Researcher: The target is a DNA repair protein MmcB-related protein from a Rhodospirillaceae bacterium.

Target sequence: MNAYPTSQINDKNDHTAAALTRGLSRYFRGLGQVCISEFALKNRRRADIVALDQAGFFTIVEIKSGRSDFITDHKWQDYLEFCDRFYFAVDQSFPNEIIPSTCGLIIADEYYAEIIRDCQVDKMHSARRRAMTLRFARTAAQRLTNLTDQGPRRLLSD

Starting minibinder: MVDELIRRMKYAERNVKYYADKVAASNASKKEKRMMKRIQKQAKKIKKLLQKLIDSGNEDSPEGKRAARRIEREHHKLAKMQRKFMKYVDENA

Structure prediction before any mutation:
């Protein structure tokens, strides 16, 4: 039995983060959630996607482009304290078995996404939730202001 | 595990309803409406399969495990249908 894809090895490196962000955002929108990509956390990490639902629960999604990307990432656990739900997101060519079975897993492309393994919910404490909610709101407002200001974007970019 | 299948079904139902409502509220083409009806039918099929597994109480048996694997395959099919729909909408926007 051949476990390796035969034709798609090159696709994983060329477009993954931006493309998967599109599909993931559409997926979470279908769940009634709102997303911010490239979200700066207080611990100086930048989450690929942070989603917020109507009940105030946060989901972080970390996009992985391939085996090497996952194996060399020793810091993804730093996201767990800043969310209620955590998923890795990968494209269809990714070797799913290397993602720990205790972690949530999403397969996505540029058009959509599918949760293929759900995560365990680990609710944030109220103080951290309040801080994350404020940071999310301020980040969203700043980005909206930047989009509506047609001036010199080089001076306004995050 | 049946609990995870129940959660995934809830995600799938919410997602399908969201986009079905968007299609219904828009001037969607006949092809878009047809694709969404097929998506809704697939989601109902999965829910029936899941309900049958739940009602059997036999999820740990070989038959129950086979049913769970089938439900997983039907979810993957649903996701492919939704991807195809989204791609079609993008290309014909």
């Amino acid at each position: 039995m051949n476990a390796y894809p035969t034709s798609q090895i090159n696709d994983k490196n060329d477009h993954t983060a931006a493309a998967l962000t599109r599909g993931l955002s559409r997926y979470f929108r279908g769940l009634g959630q709102v997303c911010i990509s490239e979200f700066a956390l207080k611990n100086r990490r930048r989450a690929d996607i942070v989603a917020l639902d109507q009940a105030g629960f946060f989901t972080i999604v970390e996009i992985k482009s391939g085996r090497s990307d996952f194996i060399t990432d020793h810091k993804w656990q730093d996201y767990l304290e800043f969310c209620d739900r955590f998923y890795f997101a990968v494209d269809q060519s990714f070797p799913n078995e290397i993602i720990p079975s205790t972690c949530g897993l999403i397969i996505a492309d540029e058009y959509y996404a599918e949760i293929i393994r759900d995560c365990q919910v680990d609710k944030m404490h109220s103080a951290r939730r309040r801080a994350m909610t404020l940071r999310f709101a301020r980040t969203a407002a700043q980005r909206l202001t930047n989009l509506t200001d047609q001036g010199p974007r080089r001076l306004l970019s995050d | 595990m049946v609990d995870e299948l129940i959660r995934r079904m809830k995600y799938a139902e919410r997602n399908v309803k969201y986009y079905a409502d968007k299609v219904a509220a828009s001037n969607a083409s006949k092809k878009e409406k047809r694709m969404m009806k097929r998506i809704q039918k697939q989601a109902k099929k999965i829910k029936k399969l899941l309900q049958k597994l739940i009602d059997s109480g036999n999820e740990d048996s070989p038959e129950g495990k086979r049913a769970a694997r089938r439900i997983e395959r039907e979810h993957h099919k649903l996701a492919k249908m939704q991807r195809k729909f989204m791609k079609y909408v993008d290309e014909n926007a």

Modeller: All structures and binding effects here are predicted, not measured.

Researcher: Characterise the binding outcome of the binder edits Y11N, R83V and K87M.

Modeller: Predicted binding is greatly impaired, so the starting design remains the incumbent. Originally, Y11 lies against target I115 and hydrogen-bonds to D118, R83 pairs with target D109, and K87 rests on target Y111. The mutant has no reliable pose to show which change matters.

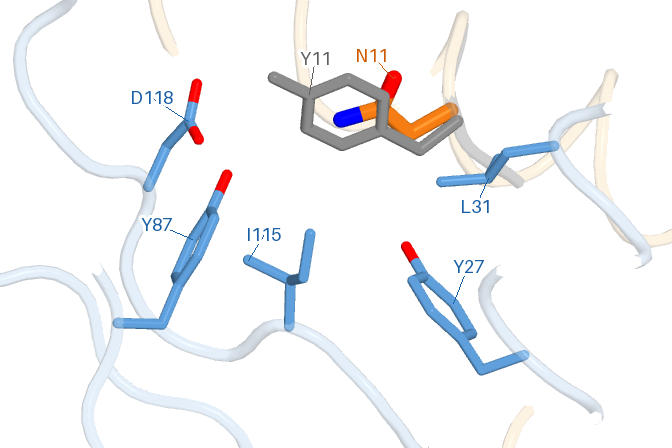
Y11N overlaid on the earlier pose, with the old side chain gray, the new orange, and target residues, including I115 and D118, blue. Only one of the repeated predictions is pictured each time, with dashes for its possible hydrogen bonds; the description keeps to bonds found in a majority of the models.

Researcher: Do E4G, N15L and D90V favour binding or disfavour it?

Modeller: They strongly disfavour it in the prediction. G4 loses a hydrogen bond to the target D118 backbone, L15 loses those to target Y27 and Y112, and V90 gives up salt bridges to target R22 and R26. Nonpolar contact apparently cannot compensate.

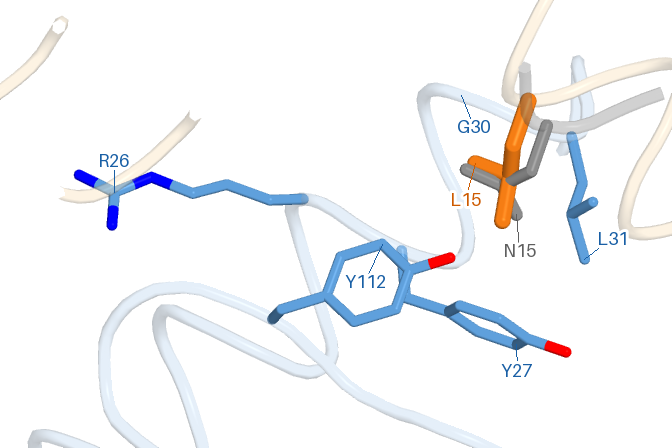
N15L beside target Y27, G30, L31 and Y112.

Researcher: Do R7H, Y11N and R14F leave binding intact?

Modeller: No, modelled binding falls sharply. F14 covers target G30, L31 and G32, but binder positions 4, 7 and 11 all lose their bonds to target D118, which may be an important anchor.

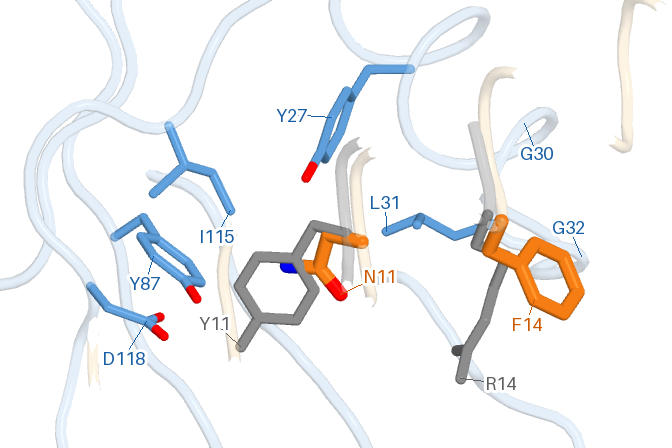
Y11N and R14F near target L31, I115 and D118.

Researcher: Does the Y11K, R14Q, N15A mutant outperform the incumbent?

Modeller: No, it is predicted to underperform badly. Alanine cannot make N15's side-chain hydrogen bonds to target Y112 and the Y27 backbone, but without a dependable pose the cause stays open.

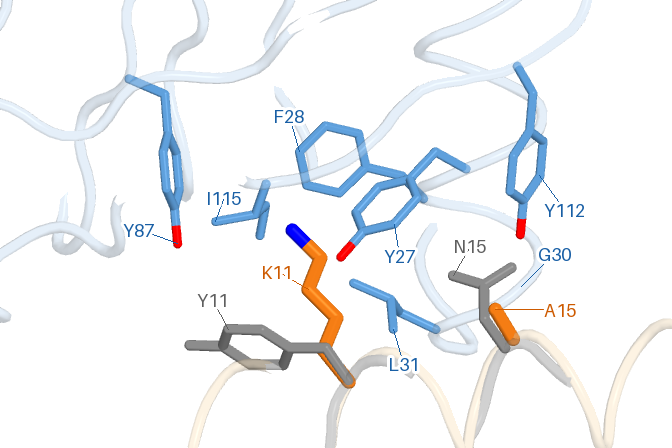
N15A and Y11K overlaid on the earlier pose, near target Y27, Y112 and I115.

Researcher: Characterise the outcome of E4A, R83H and K87E.

Modeller: Much weaker predicted binding, with no trustworthy pose. The edits remove the arginine paired with target D109 and add an acid nearby, which plausibly suits that acidic patch poorly. E4's contact with target D118 may also be missed.

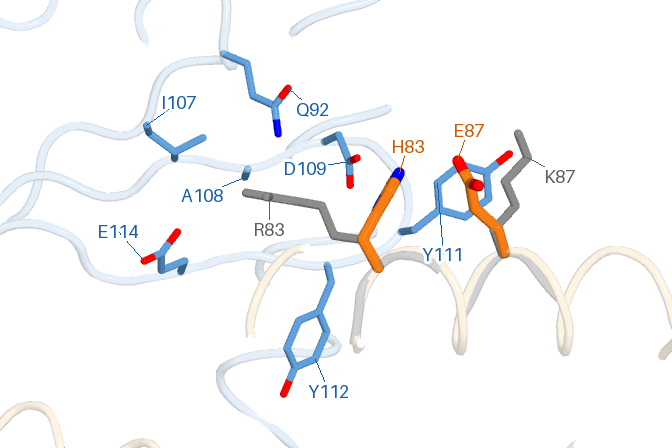
R83H and K87E overlaid on the earlier pose, near target D109 and Y111.

Researcher: Do N15L, Q82F and D90E favour binding or disfavour it?

Modeller: Neither, the prediction suggests, and the incumbent stays. The binder sits differently: L15 grazes target Q92 and I107, F82 has no lasting partner, and E90 pairs with target R117 instead of R22 and R26. The tie therefore says little about the original interface.

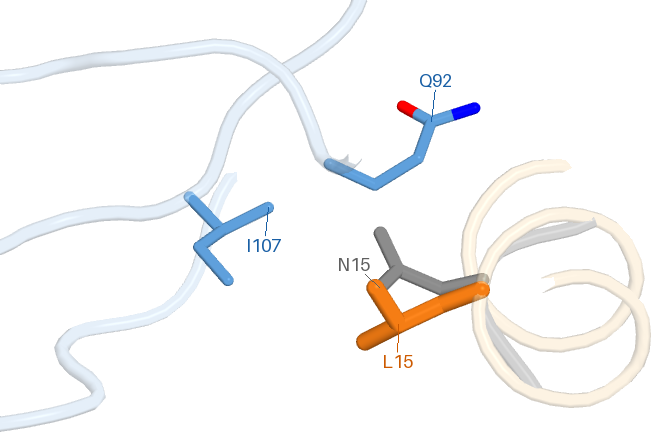
N15L near target Q92 and I107, with the old binder overlaid on the new pose.

Researcher: Does binding survive Y11I, R14V and H76K intact?

Modeller: No, it is expected to weaken greatly. V14 still meets target L31, but I11 only brushes target I115 and cannot hydrogen-bond to D118, while K76 loses histidine's hydrogen bond to target E114.

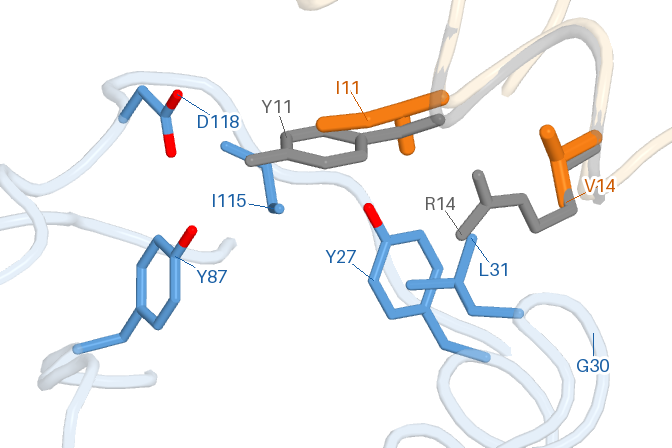
Y11I and R14V beside target L31, I115 and D118.

Researcher: Is it correct that the N15D, R83K, K87F mutant beats the incumbent?

Modeller: No, its computed binding is far poorer, and its pose is uncertain. Aspartate lacks the hydrogen-bond donor that N15 offers the target Y27 backbone. That is one possible cause, though the edits facing target D109 and Y111 could contribute.

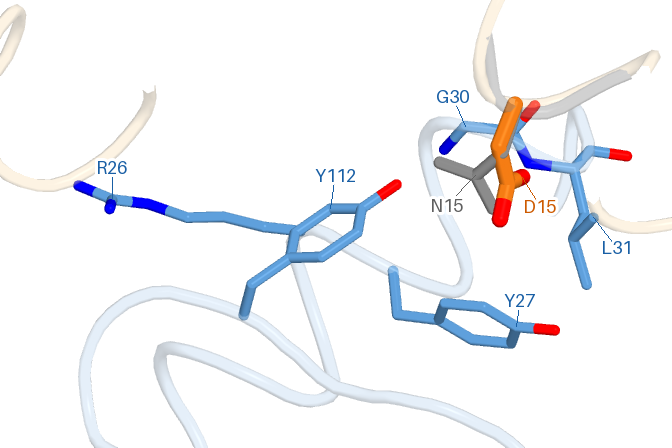
N15D overlaid on the earlier pose, near target Y27, G30 and Y112.

Researcher: Describe the outcome of Y11K, R14Q and M86F.

Modeller: Predicted binding improves, and this mutant becomes the incumbent. K11 replaces tyrosine's hydrogen bond to target D118 with a salt bridge, while lying along L31 and I115. Q14 adds a hydrogen bond to the target L31 backbone. F86 keeps methionine's contacts with target Y111 and Y112 and also reaches R26. The same Y11K and R14Q fare badly alongside N15A, suggesting that keeping N15, gaining F86, or both make the difference.

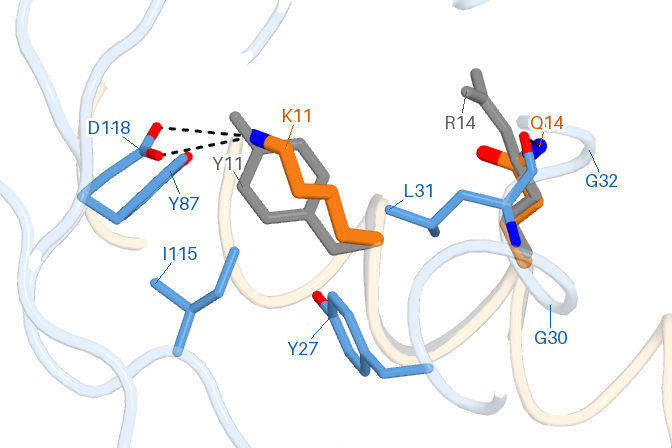
Y11K and R14Q beside target L31, I115 and D118.

Researcher: Do K11R, Y18I and E91T help binding or hinder it?

Modeller: They hinder it severely in the model. R11 keeps the salt bridge to target D118 but leaves L31, I18 loses tyrosine's contact with target R29, and binder E4 releases target D118. Position 91 has little contact to lose, so the first helix seems the likelier cause.

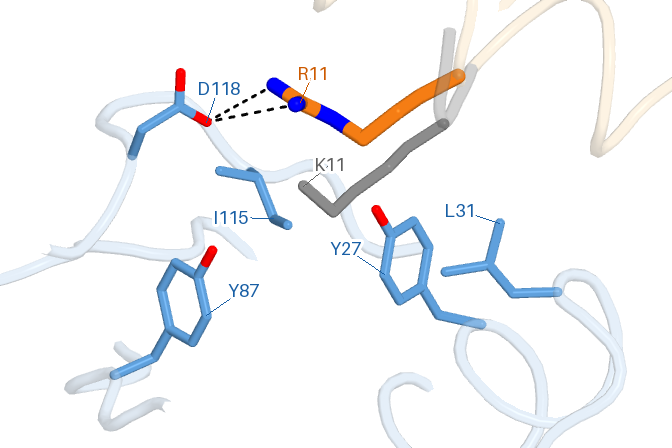
K11R near target L31, I115 and D118.

Researcher: Do R7E, Y18R and F86Y preserve binding?

Modeller: No, predicted binding drops steeply. Y86 keeps phenylalanine's partners, and R18 hydrogen-bonds to the target R29 backbone. The charge reversal at binder position 7 breaks a salt bridge to target D118, making it a plausible, unproven culprit.

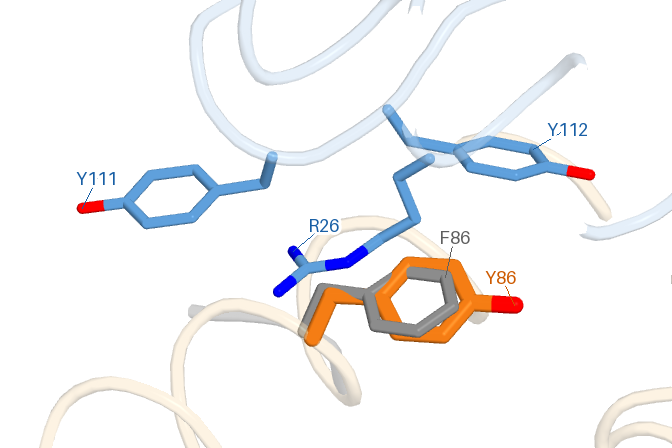
F86Y beside target R26, Y111 and Y112.

Researcher: Does the E4D, Q14R, Y19E mutant outperform the incumbent?

Modeller: No, predicted performance is on par, so the edits are dropped. D4 and R14 preserve hydrogen bonds to the target backbone at D118 and L31. E19 loses tyrosine's contacts with target R26 and G30, which may be dispensable or offset by the other edits.

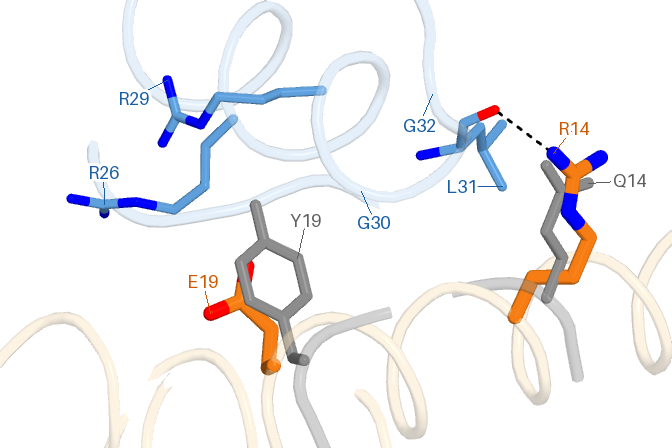
Q14R and Y19E near target R26, G30 and L31.

Researcher: Characterise the effect of Q14V, N15Q and Y19R.

Modeller: Heavily impaired binding is predicted. All three replaced residues hydrogen-bond to the target backbone, at L31, Y27 and R26 respectively. Disturbing them together may spoil the fit, but no convincing pose emerges to show it.

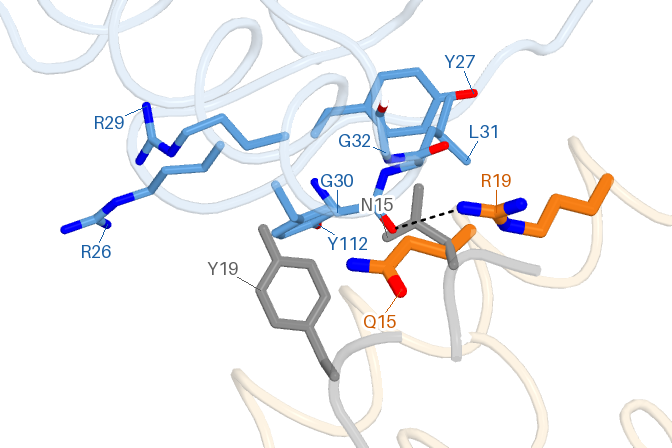
N15Q and Y19R overlaid on the earlier pose, near target R26, Y27 and G30.

Researcher: Do K11L, F86L and D90Y favour binding or disfavour it?

Modeller: They disfavour it, by prediction. L11 loses the salt bridge to target D118, and the smaller L86 no longer reaches target R26. Y90 hydrogen-bonds to target R29 but surrenders the R26 salt bridge. The lost charge pairs probably outweigh the gains.

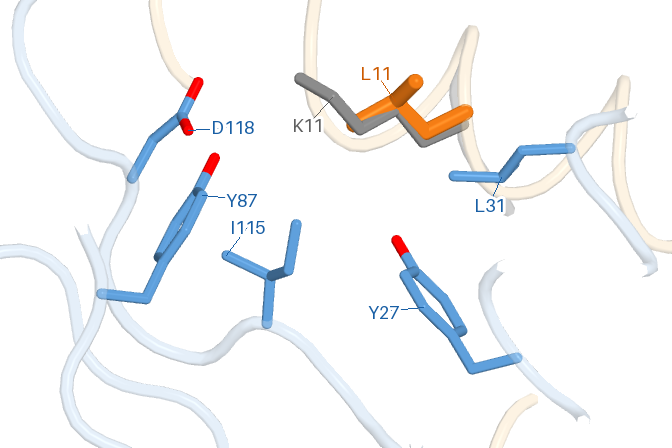
K11L beside target L31, I115 and D118.

Researcher: Do N15P, Q82M and R83M leave binding intact?

Modeller: Yes, and predicted binding improves, making this mutant the incumbent. P15 gives up asparagine's hydrogen bonds and nestles against target Y27, G30 and L31, while the backbone of binder K11 gains a hydrogen bond to target Y27. M82 still lies on target Y112, without glutamine's hydrogen bond. M83 trades salt bridges to target D109 and E114 for packing across A108, D109 and Y112. Nonpolar fit may repay the lost bonds, even though proline usually strains a helix, but no single edit can take the credit.

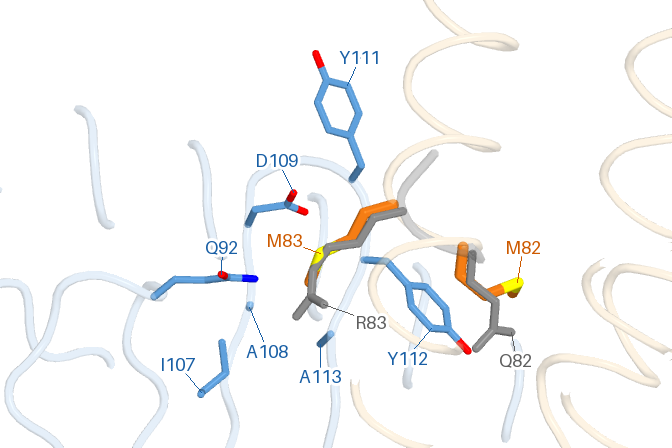
R83M and Q82M near target A108, D109 and Y112.

Researcher: Which design is best overall?

Modeller: The one carrying Y11K, R14Q, N15P, Q82M, R83M and M86F. It is predicted to bind far better than the start, with a confidently modelled interface.

Final sequence: MVDELIRRMKKAEQPVKYYADKVAASNASKKEKRMMKRIQKQAKKIKKLLQKLIDSGNEDSPEGKRAARRIEREHHKLAKMMMKFFKYVDENA

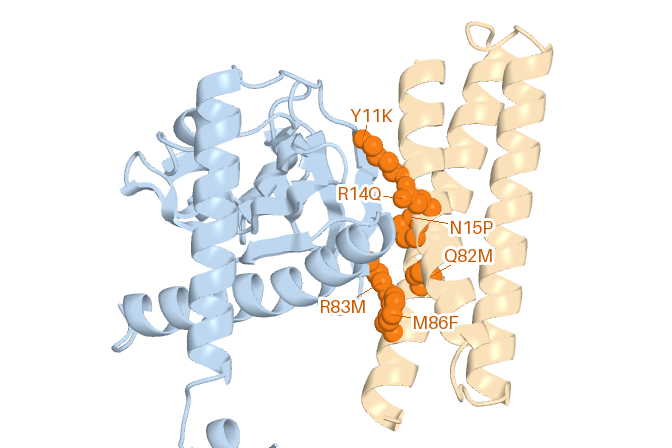
The final complex, with the target pale blue, the binder pale orange and side chains differing from the start as orange spheres.

Researcher: What does this target want from a binder?

Modeller: On the binder's first helix, the predictions favour surrounding target D118 with E4, R7, R8 and K11, whose lysine supplies both charge and packing. They also favour a hydrogen-bond donor at 14 for the target L31 backbone, a compact proline at 15, and Y18 against target R29 and G30.

On the third helix, they favour methionines at 82 and 83 and phenylalanine at 86 around target Y112, with K87 on target Y111 and D90 paired with target R26.

Avoid an acid at 7, short or purely nonpolar side chains at 11, and loss of the acid at 90. Because the edits come in groups, these preferences are inferences, best supported in combination.